Interviewer: What is the target, and where is the site?

Designer: It is CzcR, a helix-turn-helix transcriptional regulator from the Bacillus cereus group. Our nanobody faces a mostly helical surface of mixed charged and hydrophobic residues. All structures and outcomes here are computed, and none is measured.

Interviewer: The target sequence is: MNVFDFKVFTYVARLNSISLAAKELHMTQPAITHIINKLEKRYAITLFDRSRQGTILTENGKEFLVGVNRLLMEYEKLEETAFQLKNKSLYKIVLYKLN

The starting nanobody, our first lead, is: QVQLVESGGGLVQPGGSLRLSCAASGFDLSFYGMNWYRQVPGQGLEWVTSIKVYGSTIYADSVKGRFTVSRDNPKSTVSLQMNSLKPEDTGVYYCMARYDFNRAILHWGQGTQVTVSS

This is the structural model for those sequences.
């Protein structure tokens, strides 16, 4: 289980669609379905109802999403810390023309 | 069509406040890290602050404690509250969207002028 699996979960949750999540993530639908099934099996919960209306969070899925968003926020902070340690500074940026 | 449009700039006295807005269209803001940069006269671009996809915020030391970045994903906007403004904060402020998964730049805004002067 890795952090990317949790990101995939949030994309499906927000888009209510595996196909739209696949498009946004540049992944295949089977790959996303596999990750969702792996998460549901690991935690022994049903995160999504799959119906004609799309792939919609269950009530348990909504509660799980709150925890996942918190986890991913802390992961963002860790990634930024690592970037700053590697580069010592964030103030040197290549100038881009804006039109 | 992807667009970012900044607004809310203007002339303000030192110690004053301004609130900048960045309106996004043509893409779903909620999937992108959003950033504020400023162009100071006679210098290159300076990073000001970032707000990440899942809500963490980071500030340049020069603005920490004075500036607050926020995002309103349903309204497709990012805001920058600027308090205790100094003449050194004068410049053209740009917002920029970055892809979450590879840090590549999606788009820059056109900029809004902030002038802090007596």

Numbering runs sequentially along each chain, without an antibody scheme. Is a nanobody with Ser56→Val, Ile58→Arg and Ala104→Ser predicted to be an improvement?

Designer: No, a large step backward. In the lead's CDR2, Ser56 hydrogen-bonds to target Glu76 and Ile58 rests against target Glu80, while Ala104 in CDR3 has no steady partner. The mutant cannot be placed reliably, so contacts don't identify the cause.

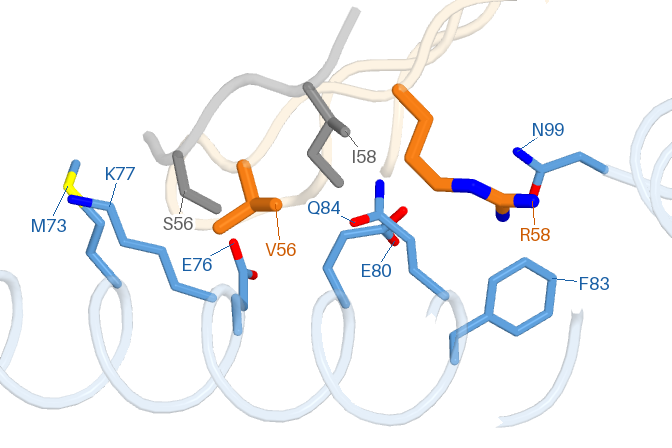
Ser56→Val and Ile58→Arg near target Glu76, Lys77 and Glu80, with old side chains gray, new ones orange and target residues blue. In every panel, a dashed line is a polar contact in that particular model; the discussion ignores those that don't recur across predictions.

Interviewer: How is predicted binding affected by Tyr32→Leu, Lys52→Trp and Tyr54→Leu?

Designer: Very negatively, with no dependable pose. The lead's Tyr32 hydrogen-bonds to target Glu24, and its Lys52 forms a salt bridge with target Glu80. Its Tyr54 nestles among target Lys7, Thr10, Leu72, Met73 and Glu76, hydrogen-bonding to Thr10. Hydrophobic replacements probably sacrifice these polar links.

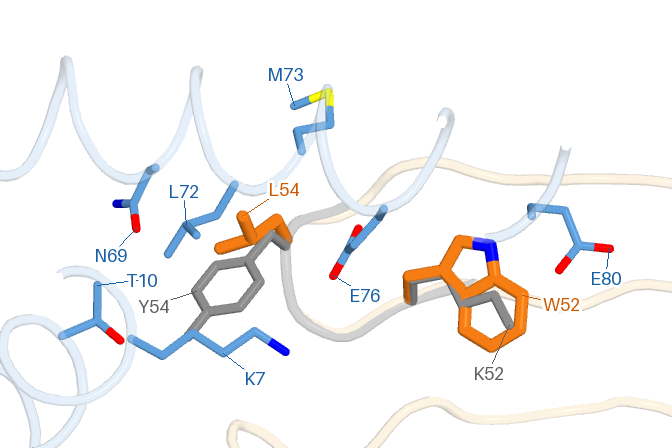
Tyr54→Leu and Lys52→Trp, overlaid on the lead's pose near target Thr10, Glu76 and Glu80.

Interviewer: Should Phe31→Asp, Tyr54→Asn and Arg103→Ile go into affinity maturation?

Designer: No, they are predicted to undermine binding badly. Phe31 in CDR1 normally lies against target Tyr11, Arg14 and Leu15, and Arg103 in CDR3 against target Phe83. Swapping aromatic rings for small polar groups may explain why no clear pose emerges.

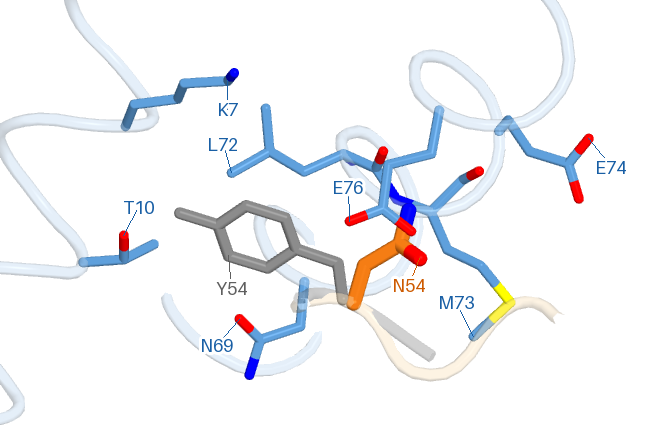
Tyr54→Asn, overlaid on the lead's pose near target Thr10, Leu72 and Met73.

Interviewer: Is the Tyr54→Gly, Ser56→Asn and Asp100→Ser mutant expected to bind worse than the current lead?

Designer: Yes, far worse, and its placement is uncertain. Glycine removes the whole Tyr54 side chain, and serine lacks the charge that pairs CDR3's Asp100 with target Lys7. Either loss could matter.

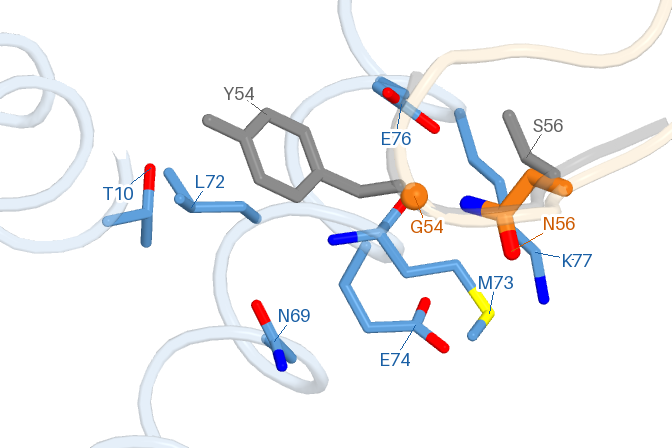
Tyr54→Gly and Ser56→Asn, overlaid on the lead's pose near target Met73, Glu76 and Lys77.

Interviewer: Are Tyr54→Phe, Ile58→Val and Arg103→Phe a predicted improvement?

Designer: No, a major setback, without a settled pose. Phenylalanine at 54 lacks the hydroxyl that reaches target Thr10, but contacts with target Glu80 and Phe83 may also suffer from the other mutations.

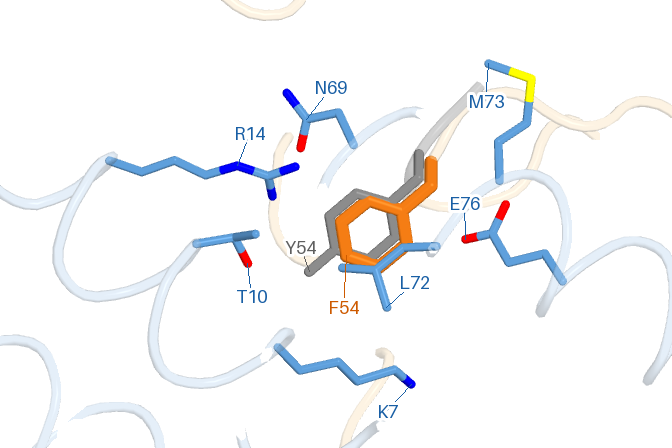
Tyr54→Phe near target Lys7, Thr10 and Leu72.

Interviewer: What do Lys52→Tyr, Tyr54→Lys and Ile58→Lys do to modelled binding?

Designer: They weaken it greatly, leaving no trustworthy pose. The bridge from Lys52 to target Glu80 cannot survive, and lysine is probably a poor substitute for a ring beside target Leu72 and Met73.

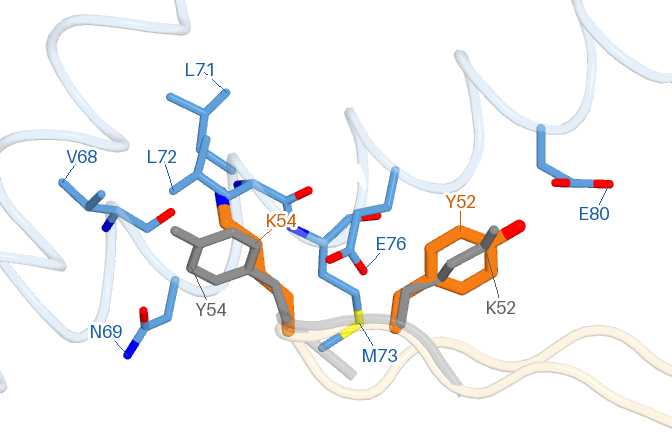
Tyr54→Lys and Lys52→Tyr, overlaid on the lead's pose near target Leu72, Met73 and Glu80.

Interviewer: Should Phe31→Leu, Tyr54→Ser and Phe101→Trp go forward?

Designer: No, predicted binding falls sharply and the pose is unresolved. The smaller residues at 31 and 54 plausibly leave gaps. I can't separate that from enlarging Phe101, which touches target His26 in the lead.

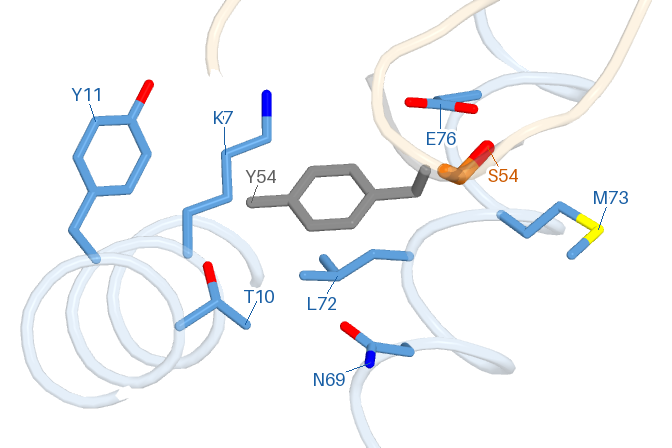
Tyr54→Ser, overlaid on the lead's pose near target Thr10, Leu72 and Glu76.

Interviewer: Is predicted binding worse with Leu29→Ile, Ile58→Arg and Arg103→Pro?

Designer: No, it's better, and this becomes the current lead. Arg58 still lies against target Glu80 and adds a salt bridge. Pro103 gives up target Phe83, position 29 still has no steady contact, and binder Tyr99 now meets target Glu24. The charge pairing plausibly helps, although Arg58 also appears in the much poorer first mutant.

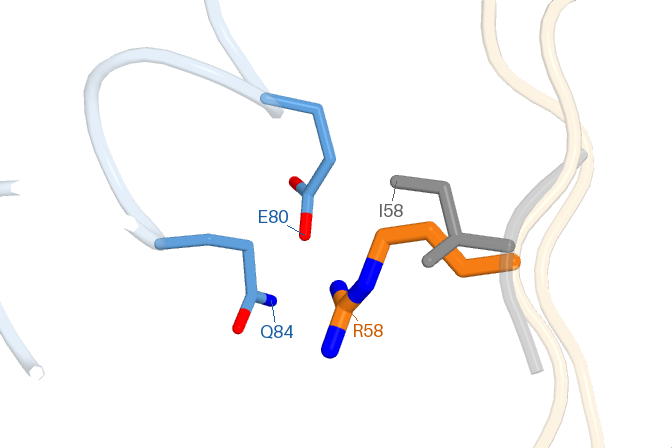
Ile58→Arg near target Glu80 and Gln84.

Interviewer: Are Ser30→Glu, Lys52→Arg and Ser56→Met expected to improve on that?

Designer: No, a step backward. Glu30 gains a salt bridge to target Arg14, but binder Asp28 loses its own. Arg52 pairs with target Glu79 instead of Glu80, and Met56 trades a side-chain hydrogen bond to target Glu76 for broader packing. The new contacts seem not to repay the losses.

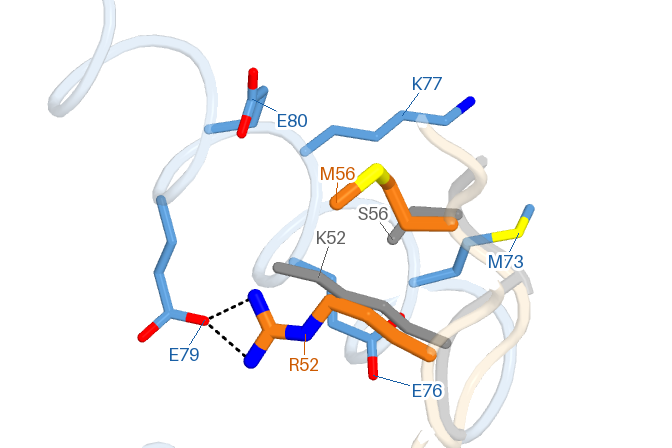
Ser56→Met and Lys52→Arg near target Glu76, Glu79 and Glu80.

Interviewer: How does computed binding respond to Phe31→Tyr, Tyr54→Asn and Phe101→Tyr?

Designer: Very negatively, with no reliable placement. Positions 31 and 101 keep their rings, so I suspect the loss of Tyr54's packing, though the added hydroxyls could contribute.

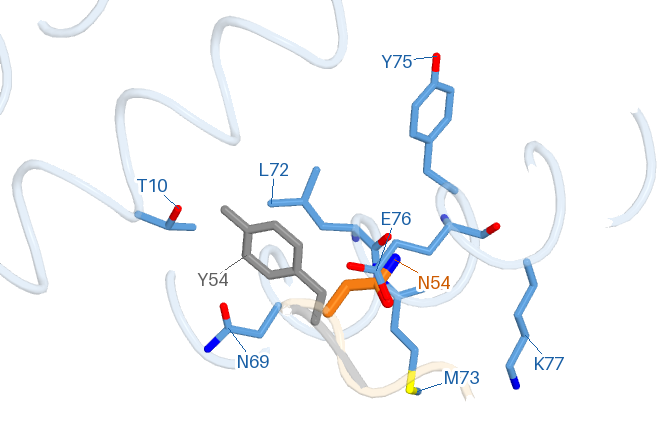
Tyr54→Asn, overlaid on the lead's pose near target Asn69, Leu72 and Met73.

Interviewer: Do Ser30→Thr, Val53→Thr and Arg58→Gly belong in affinity maturation?

Designer: No, they are expected to weaken binding severely. In the lead, Ser30 hydrogen-bonds to target Arg14, and Val53 has a backbone hydrogen bond to target Glu76. Without a clear pose their fate is unknown, but glycine cannot keep the salt bridge to target Glu80.

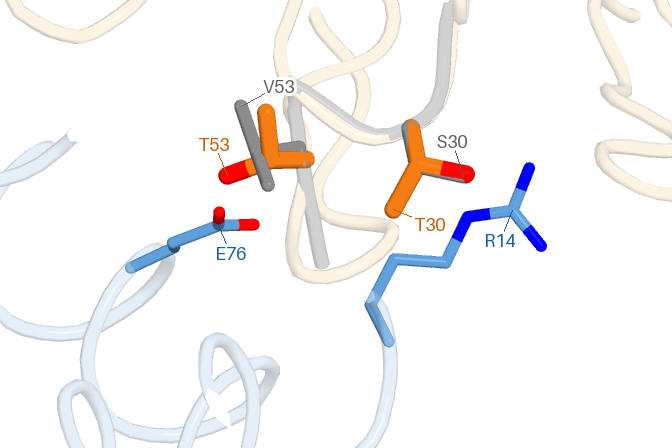
Ser30→Thr and Val53→Thr, overlaid on the lead's pose near target Arg14 and Glu76.

Interviewer: Is the Tyr54→Trp, Ser56→Val and Phe101→Met mutant predicted to bind worse?

Designer: Yes, far worse. The nanobody shifts, with Trp54 leaving tyrosine's niche for target Tyr11 and Arg14. Val56 only grazes target Met73, while Met101 meets target Phe4, Lys7, Tyr11 and Leu25. Tryptophan may be too bulky for the niche.

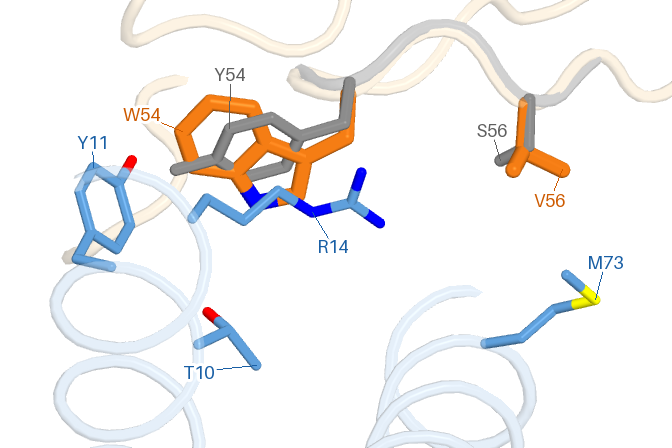
Tyr54→Trp and Ser56→Val near target Tyr11, Arg14 and Met73, with the lead overlaid on the new pose.

Interviewer: Would Ser30→Thr, Phe31→Leu and Lys52→Ala improve on the current lead?

Designer: No, the prediction is much poorer. The pose moves, and Leu31 sits by target Glu24 and Leu25, away from phenylalanine's patch. Thr30 loses target Arg14, and Ala52 holds neither target Glu76 nor Glu80. The original residues probably help orient the nanobody.

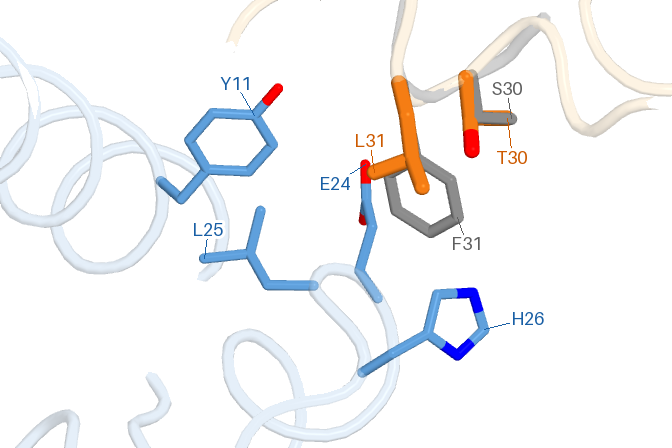
Phe31→Leu and Ser30→Thr near target Tyr11, Glu24 and Leu25, with the lead overlaid on the new pose.

Interviewer: How is predicted binding affected by Tyr54→Phe alone?

Designer: Very negatively. The ring keeps its neighbours, but the hydrogen bond to target Thr10 disappears and the pose shifts. Only the hydroxyl is removed, which suggests that it fixes the ring's position in a way packing alone cannot.

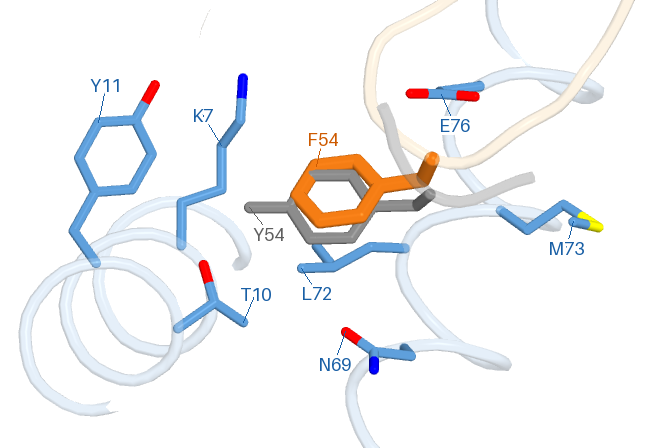
Tyr54→Phe among target Thr10, Leu72, Met73 and Glu76.

Interviewer: Should Phe101→Met alone go forward?

Designer: Yes, it is predicted to boost binding, and it joins the current lead. This CDR3 residue moves from target His26 to Tyr11 and Leu25, where a flexible hydrophobic chain may fit better than a rigid ring. Its earlier poor showing probably reflects its companion mutations.

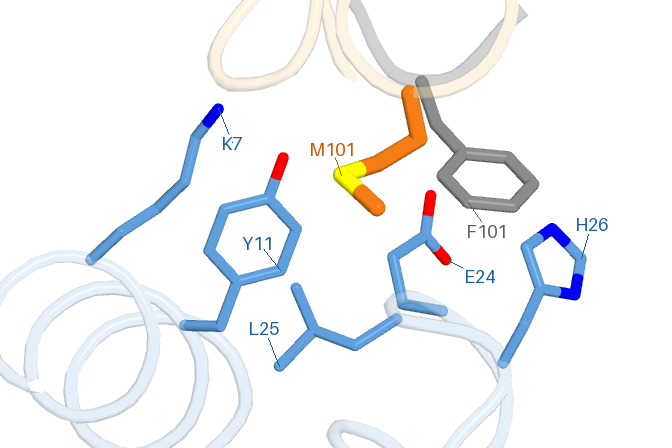
Phe101→Met near target Tyr11, Leu25 and His26.

Interviewer: Is modelled binding worse with Phe31→Val, Tyr99→Ile and Asp100→Glu?

Designer: Yes, much worse, and the pose changes. Val31 loses target Leu15 and Glu24, and Ile99 lacks tyrosine's hydrogen bonds to that glutamate. Glu100 keeps the bridge to target Lys7 but approaches target Glu76, where like charges may repel.

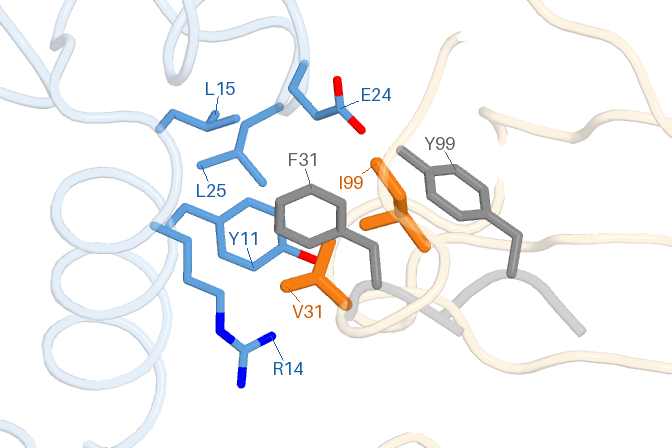
Phe31→Val and Tyr99→Ile near target Tyr11, Leu15 and Glu24.

Interviewer: Are Lys52→Phe, Val53→Ala and Tyr54→Phe a predicted improvement?

Designer: No, a long step backward. In a displaced pose, Phe52 cannot bridge to target Glu80, Ala53 loses the backbone bond to target Glu76, and Phe54 retains only target Leu72. The missing hydroxyl is again a likely contributor.

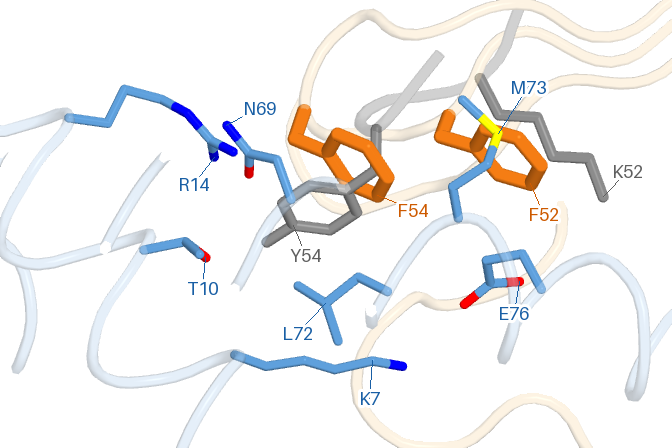
Tyr54→Phe and Lys52→Phe near target Leu72, Met73 and Glu76.

Interviewer: How do Ser56→Val, Tyr99→Gly and Leu106→Lys affect expected binding?

Designer: Positively, making this the current lead. Val56 loses serine's side-chain hydrogen bond but keeps the backbone one, and fits against target Glu76, Lys77 and Glu80. Gly99 releases target Glu24, and position 106 still has no steady partner. Binder Tyr54 switches its hydrogen bond from target Thr10 to Asn69, and binder Arg58 reaches target Phe83. CDR2 may be better seated, but no single mutation can take the credit, and Val56 also occurs in much poorer mutants.

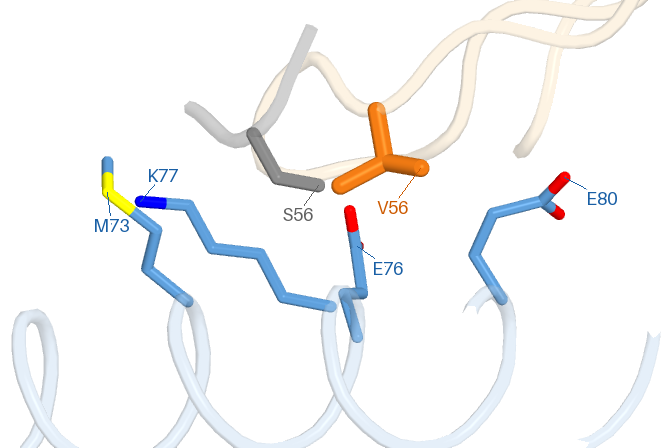
Ser56→Val near target Glu76, Lys77 and Glu80.

Interviewer: Should Lys106→Arg go into affinity maturation?

Designer: It's optional; predicted binding is about the same, so the lead keeps lysine. Neither side chain steadily touches the target. Binder Asn102 gains a hydrogen bond to the backbone of target Glu24, without evident benefit.

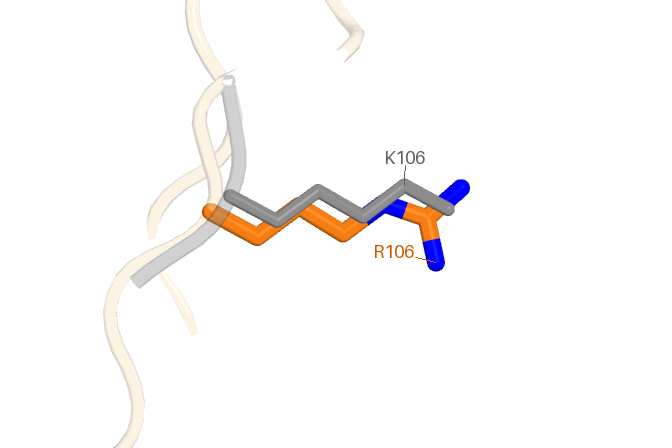
Lys106→Arg, with no target residue close enough to draw.

Interviewer: Which design comes out best overall?

Designer: The one carrying Leu29→Ile, Ser56→Val, Ile58→Arg, Tyr99→Gly, Phe101→Met, Arg103→Pro and Leu106→Lys. It is predicted to be far better than the start, with a confidently modelled interface.

Its sequence is: QVQLVESGGGLVQPGGSLRLSCAASGFDISFYGMNWYRQVPGQGLEWVTSIKVYGVTRYADSVKGRFTVSRDNPKSTVSLQMNSLKPEDTGVYYCMARGDMNPAIKHWGQGTQVTVSS

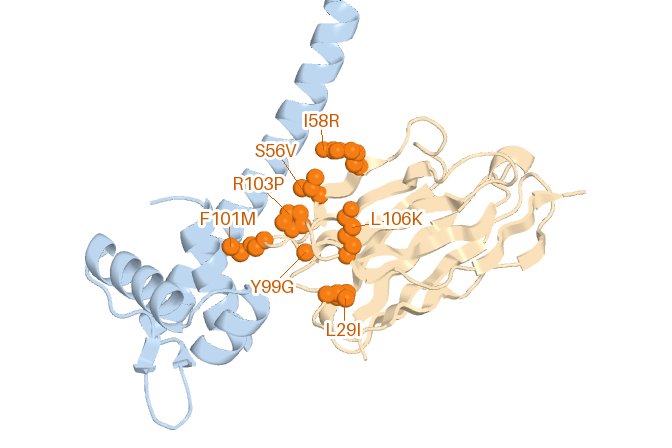
The whole final complex, with the target pale blue, the binder pale orange and side chains that differ from the start as orange spheres.

Interviewer: So what does this target want from a binder?

Designer: The predictions most clearly favor tyrosine at binder position 54, its ring against target Leu72, Met73 and Glu76 and its hydroxyl bonded to Thr10 or Asn69. They also favor flexible, hydrophobic Met101 against target Tyr11 and Leu25. Single mutations support both choices.

The rest is inferred from combined mutations. The target's acidic Glu76 and Glu80 seem to suit a CDR2 with positive Lys52 and Arg58, plus backbone hydrogen bonds from Val53 and Val56. Target Arg14 suits CDR1's acidic Asp28, small polar Ser30 and aromatic Phe31, while target Lys7 pairs with the binder's short, acidic Asp100.

The predictions argue against replacing binder Tyr54, even with another aromatic, shrinking Phe31, stripping the positive charge from 52 or 58, or adding an acid that competes for an existing salt bridge.